# Mutating a nanobody against Tautonia glutaredoxin

The target was a glutaredoxin from Tautonia, possibly one domain of a longer protein. The site spanned several β-strands and the loops and helices beside them.

Target sequence: MRLPLLSRLLAPRARADHLVVTVYSRAECSCCDRARAVIEPRRLRHGFRVEVVDVDADPALAEAYGGLVPVVSVDGKVRFRGEVDPALLDRLLEAEADRKTHIQASS

Starting nanobody: QLQLVESGGGLVQAGGSMRLSCAASRNFFIFLGGWHRQAPGKQRELVAKISHSITVAADSVKGRFTISRDNTKNTVYLQMNSLKVEDTAVYYCAAYDQFEFDAYWGQGTQVTVSS

Predicted starting complex, target first:
């Protein structure tokens, strides 16, 4: 019996293509670059949408986030500041994928 | 604090078009904006949402409805084309606060699609 192999082939993927991830950034920001480097492989794996917003392009953004970049929000809610913990990001994305799978069953 | 006012609703023939507007009382730029709707006897459902540059639309309206924003006017729009009778609902504007679990909501605007 080959349950482990079949189990792996049928395991649900952690899809999160309904999510919008926003990275508030500015020019010449190495911390911002590191945050994006954590996010991009997850974007490819989970399918969420990413936008990068220059906080210096708008005075309201500079006031709200200017001294705090990088700031990472998921569907408008700030989830990371300064750095993106890969393990926490993975847990968030898995939870969102699990929620979508359960919603599919009930719709 | 943040107040949202919808406008543009009304009566429209099936196959027609309508544009809803949602004016915010202050800078809307840092919020994720959205439109929801509630038809009689149904739960409120997401129609579309917009961040700074990314939009997401529900499958039921994809290709027919377009969400957009004008940050200079603190306004989010919903362009509704190829309207169907099943699009009849009260449409609510929403703004999602980055630090809260709840959204700000408008009072709603009625859209009625006649056959």
């Amino acid at each position: 019996m080959r349950l482990p192999l079949l189990s792996r082939l049928l395991a649900p993927r952690a899809r999160a293509d309904h999510l919008v991830v926003t990275v508030y950034s500015r020019a010449e920001c190495s911390c911002c670059d590191r945050a994006r480097a954590v996010i991009e492989p997850r974007r490819l794996r989970h399918g969420f949408r990413v936008e990068v917003v220059d906080v210096d392009a708008d005075p309201a953004l500079a006031e709200a986030y200017g001294g705090l970049v990088p700031v990472v929000s998921v569907d408008g809610k700030v989830r990371f500041r300064g750095e993106v913990d890969p393990a926490l990001l993975d847990r968030l994305l898995e939870a969102e994928a699990d929620r979508k799978t359960h919603i599919q069953a009930s719709s | 604090q943040l107040q949202l006012v919808e406008s543009g609703g009304g009566l429209v023939q099936a196959g027609g078009s309508m544009r809803l507007s949602c004016a915010a009382s202050r800078n809307f730029f840092i919020f994720l904006g959205g439109w929801h709707r509630q038809a009689p006897g149904k739960q409120r459902e997401l129609v579309a949402k917009i961040s700074h540059s990314i939009t997401v639309a529900a499958d039921s309206v994809k290709g027919r409805f377009t969400i957009s924003r004008d940050n200079t006017k603190n306004t989010v729009y919903l362009q509704m084309n190829s309207l169907k009778v099943e699009d009849t609902a009260v449409y609510y504007c929403a703004a999602y606060d980055q630090f809260e679990f709840d959204a700000y909501w408008g009072q709603g605007t009625q859209v009625t699609v006649s056959s």

Every structure and binding effect here was computed, with nothing measured at the bench. Each variant was built on the incumbent, the best design so far, and compared with it. Residues are numbered sequentially along each chain, without an antibody scheme, and all mutations were in the nanobody.

## 1. K49G

K49 in CDR2 formed a salt bridge with target D75 and a hydrogen bond to the backbone of target H18. With glycine there, predicted affinity decreased sharply. No reliable binding pose emerged, probably because glycine had no side chain to make either interaction.

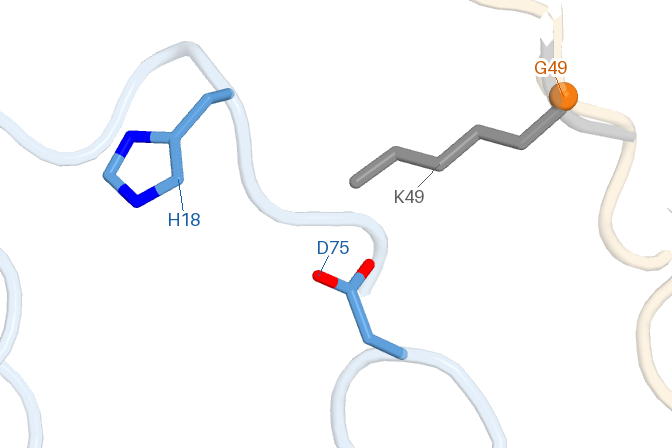
K49G laid onto the earlier pose, with the old side chain gray, the new residue orange and target H18 and D75 blue. Throughout, dashed lines are the polar contacts of just the one model drawn; the text follows the consensus of the predictions, so the two can differ.

## 2. K49Q

Glutamine put a neutral, polar side chain in place of the lysine linking target H18 and D75. The variant ranked far lower. Its placement was also uncertain, suggesting that polarity could not substitute for lysine's charge and reach.

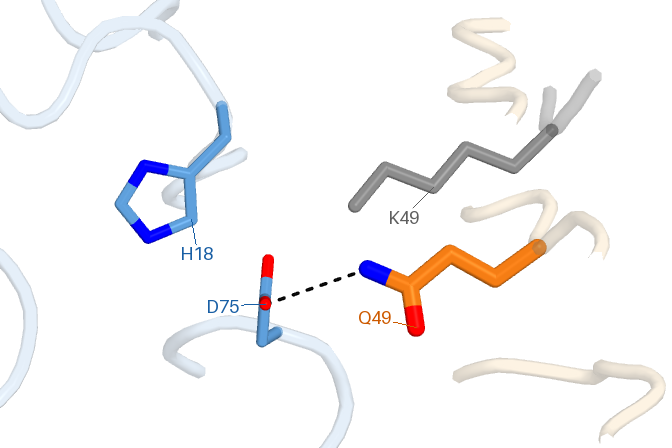
K49Q beside target H18 and D75.

## 3. I54V

I54 in CDR2 rested against target V20, R49, V50 and E51, and valine shortened it by one carbon. Predicted affinity was essentially unchanged, so the incumbent stayed. Valine kept all of these except V50. Small adjustments elsewhere, such as binder F31 meeting target L61, may have offset the loss.

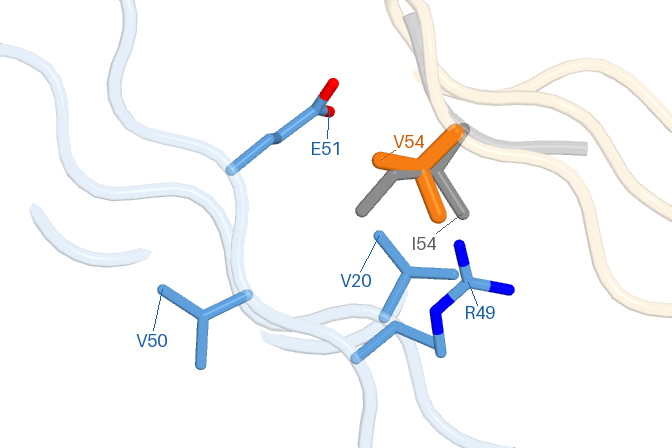
I54V among target V20, R49, V50 and E51.

## 4. S51N

Binder S51, which hydrogen-bonded to target E51, became the larger asparagine. The modelled interface deteriorated. Asparagine bonded to target T22 and Y24 instead, and these neutral partners apparently did not repay the lost bond to a charged carboxylate.

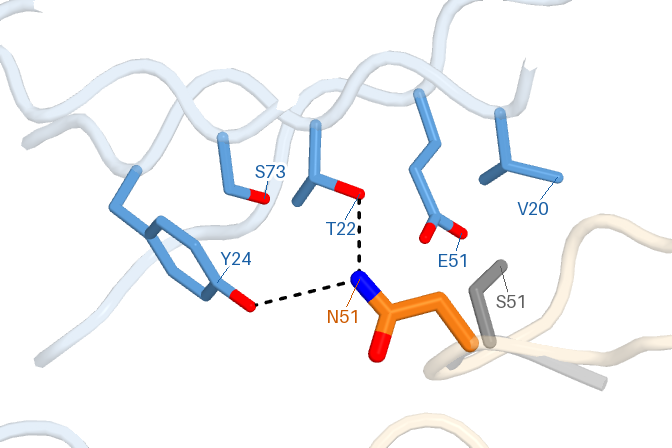
S51N with target T22, Y24 and E51.

## 5. H52F

H52 in CDR2 hydrogen-bonded to target Y24 and lay against target Y24, E51, V53 and L61. Phenylalanine in its place ranked lower. The new ring kept that packing and the backbone bond to target E51, and added target T22. Lacking ring nitrogens, however, it could not hydrogen-bond to the tyrosine, which was the likely cost.

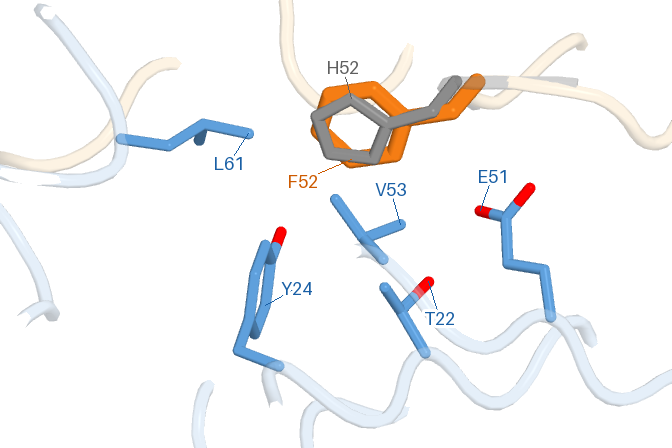
H52F against target T22, Y24, E51, V53 and L61.

## 6. S51Y/I54H

Rings replaced both the serine bonded to target E51 and the isoleucine lying on target V20, R49, V50 and E51. A large decrease in predicted affinity followed. The nanobody found no convincing pose, perhaps because CDR2 was crowded, though neither mutation could be blamed alone.

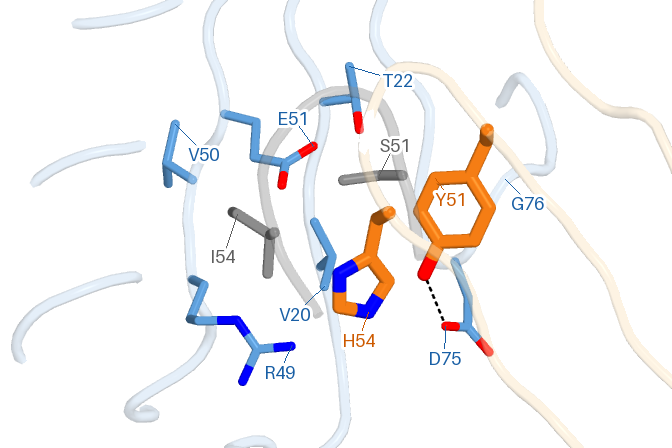
S51Y/I54H near target V20, T22, R49, V50 and E51.

## 7. V56Y

V56 in CDR2 touched target R49. With tyrosine there, the modelled interface improved, and this variant became the incumbent. The ring kept target R49 and also reached target H18, plausibly burying surface that valine covered poorly.

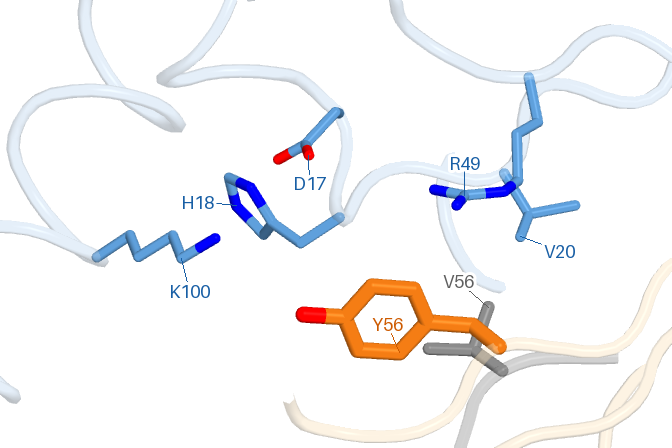
V56Y with target D17, H18, V20 and R49.

## 8. I54Y

Tyrosine next replaced the isoleucine facing target V20, R49, V50 and E51. The variant ranked far below the incumbent. It retained those neighbours and hydrogen-bonded to the backbone of target V50, but binder S53 lost a hydrogen bond to target E51. The bulky ring may have disturbed the fit next door.

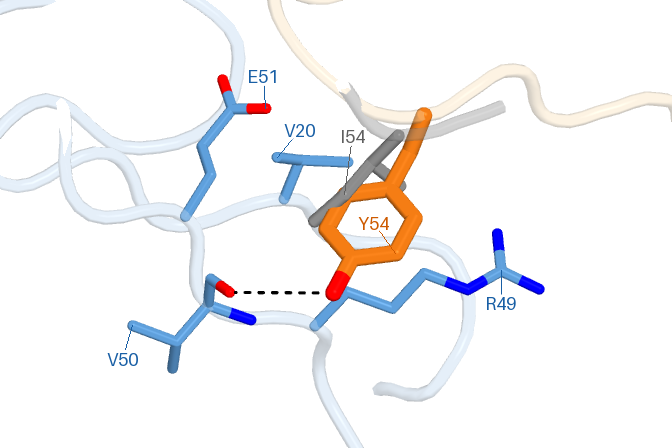
I54Y facing target V20, R49, V50 and E51.

## 9. F31I/Y56Q

F31 in CDR1 leaned on target Y65, while binder Y56 covered target H18 and R49. Changing them to isoleucine and glutamine increased predicted affinity, and both mutations were carried forward.

In a shifted pose, I31 sat against target Y24 and G76, and Q56 touched target H18 and hydrogen-bonded to the backbone of target D17. Relative to the previous incumbent, binder F29 picked up target D58 and L61, binder T55 gained a backbone bond to target R49, and binder H52 left target L61. The new seating probably helped, but neither mutation could take sole credit.

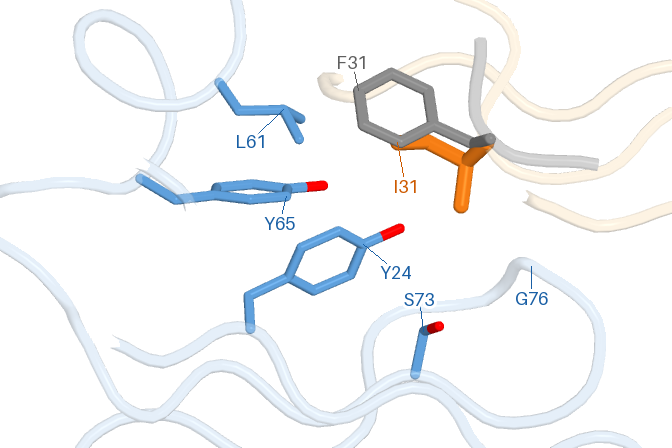
F31I with target Y24, L61, Y65 and G76.

## 10. F29N/I31S

In CDR1, F29 contacted target D58 and L61, and I31 contacted target Y24 and G76. When both became smaller and polar, the modelled interface deteriorated. The pose moved, leaving N29 only grazing target A60, while S31 bonded to the backbone of target G76. Lost hydrophobic packing at either position may have outweighed that bond.

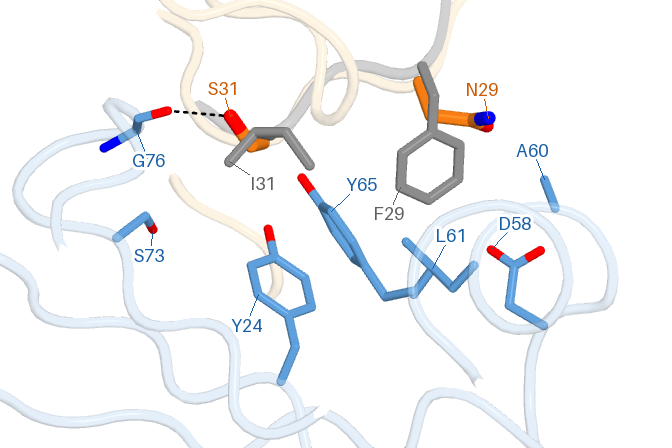
F29N/I31S near target Y24, D58, A60, L61 and G76.

## 11. I54V

Valine returned at position 54, where isoleucine now touched target V20, R49 and E51. This time predicted affinity decreased steeply. Valine met the same residues, so the contacts did not explain the drop. A mutation that was neutral in the starting design had become costly in this background.

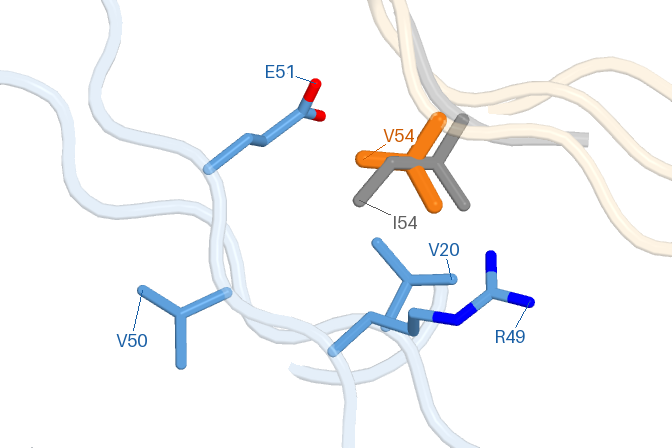
I54V alongside target V20, R49, V50 and E51.

## 12. I54G

Glycine removed the whole side chain lying on target V20, R49 and E51. The variant ranked far lower and had no dependable pose. An uncovered patch and a floppier CDR2 were both plausible causes.

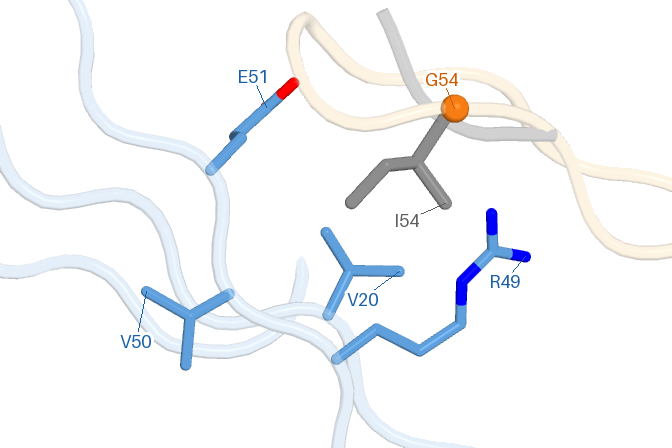
I54G laid onto the earlier pose, with target V20, R49, V50 and E51.

## 13. I54L

Leucine presented target V20, R49 and E51 with the same volume as isoleucine, branched differently. Predicted affinity decreased. The partners were unchanged and gave no explanation, although isoleucine's β-branched shape may have fitted these strands more closely.

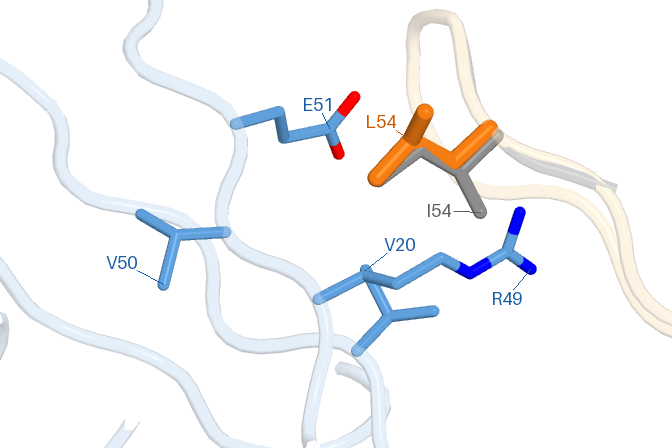
I54L against target V20, R49, V50 and E51.

## 14. I31P

Proline replaced the CDR1 isoleucine resting on target Y24 and G76. The modelled interface deteriorated. Proline hardly reached either residue, and binder F29 and Q98 lost target D58 and A64, respectively. Its short, backbone-locked ring probably filled the space less well.

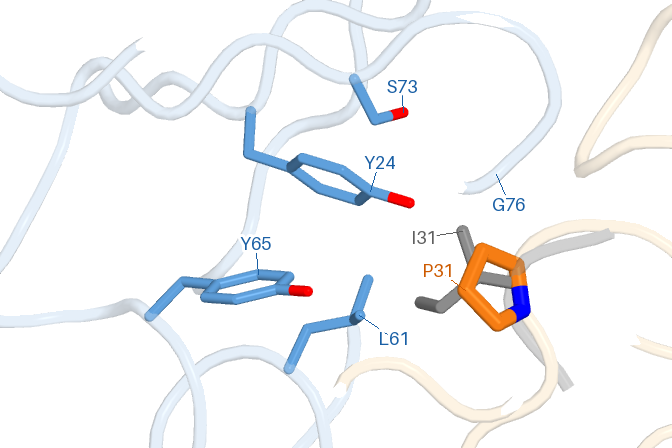
I31P near target Y24, L61, Y65 and G76.

## 15. I54W

Tryptophan, the largest side chain, took over isoleucine's place on target V20, R49 and E51. The result was a much lower rank. No trustworthy pose was found, consistent with the poor tolerance for bulk that tyrosine had suggested.

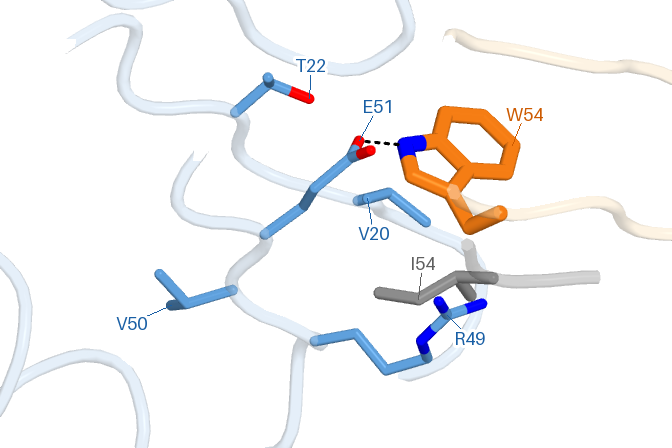
I54W with target V20, T22, R49, V50 and E51.

## 16. S53N

S53 in CDR2 hydrogen-bonded to target E51 through both backbone and side chain. Asparagine decreased predicted affinity. Only the backbone bond survived, suggesting that serine's short hydroxyl was better placed for the carboxylate than the longer amide.

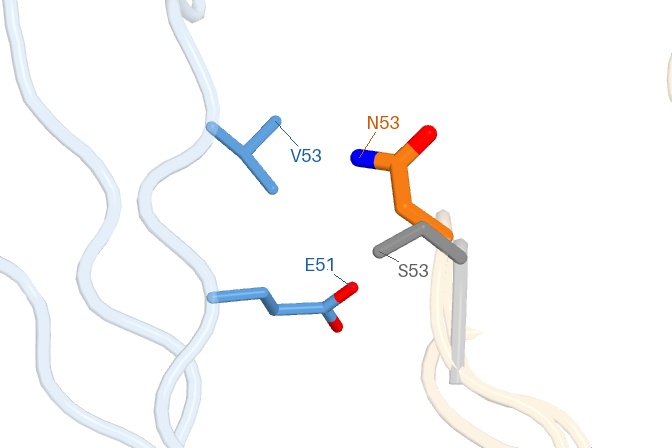
S53N beside target E51 and V53.

## 17. F29I

Binder F29, lying on target D58 and L61, became isoleucine. The variant ranked higher and took over as the incumbent. I29 kept target L61 and traded the acidic D58 for A60, so a compact aliphatic group probably suited this nonpolar helix surface better.

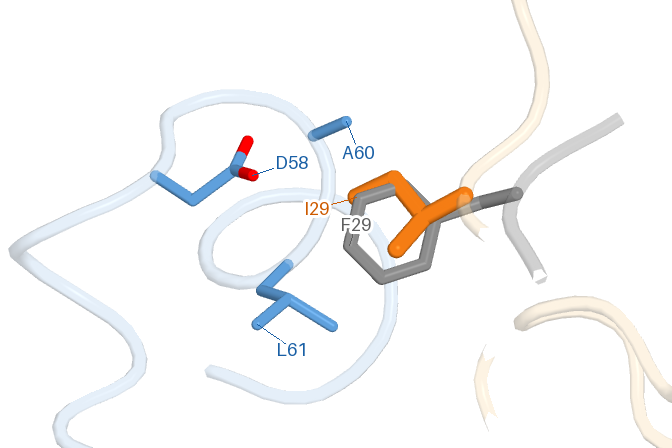
F29I with target D58, A60 and L61.

## 18. I31F/Q98D

Binder I31 touched target Y24 and G76, while Q98 in CDR3 touched target A64 and made a backbone hydrogen bond to target Y65. With phenylalanine and aspartate in their places, the modelled interface deteriorated severely.

The pose shifted, F31 had no consistent partner, and D98 merely brushed target Y24, Y65, G76 and V78. Either the larger ring or a new charge beside an uncharged surface could have been responsible.

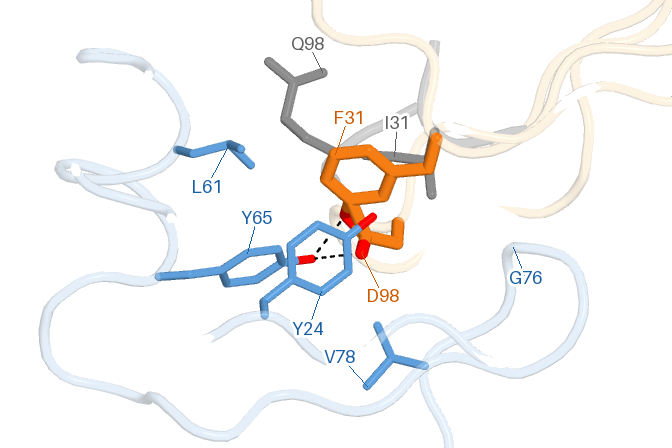
I31F/Q98D with the old binder laid onto the new pose, near target Y24, Y65, G76 and V78.

## The best design and what the predictions favored

Variant 17 was the best overall. It carried F29I/F31I/V56Q relative to the start, ranked far higher than that design, and had a confidently predicted interface.

Final nanobody: QLQLVESGGGLVQAGGSMRLSCAASRNFIIILGGWHRQAPGKQRELVAKISHSITQAADSVKGRFTISRDNTKNTVYLQMNSLKVEDTAVYYCAAYDQFEFDAYWGQGTQVTVSS

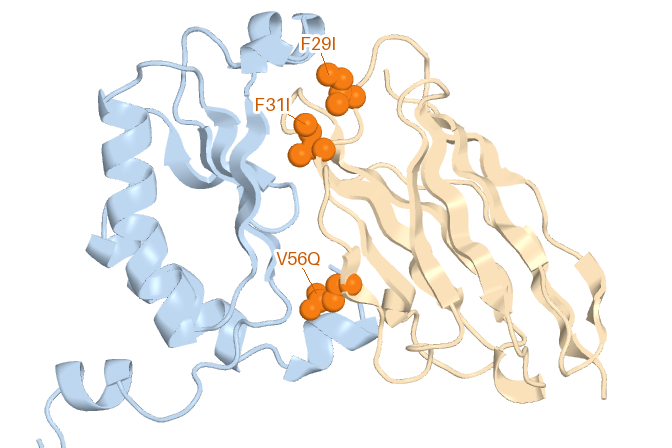
The final complex, with the target pale blue, the nanobody pale orange and side chains that differ from the start as orange spheres.

The predictions favored a closely fitted CDR2. That meant a long, positive K49 for target D75 and H18, small hydroxyls at binder S51 and S53 for target E51, and a hydrogen-bonding ring at binder H52 for target Y24. Nothing tried at binder position 54 beat isoleucine, and valine matched it only in the starting background. At position 56, longer side chains reaching target H18 fared well, although glutamine was only assessed together with F31I.

In CDR1, the models preferred isoleucine at 29 against target A60 and L61, and at 31 against target Y24 and G76. CDR3 added contacts through Y96, Q98 and a salt bridge from E100 to target R81, but none was tested alone.

The predictions argued against neutralizing K49, enlarging either serine, putting glycine or a ring at 54, placing proline at 31, or making both CDR1 positions polar. They also gave little reason to pursue a new hydrogen bond at the expense of an existing one to target E51.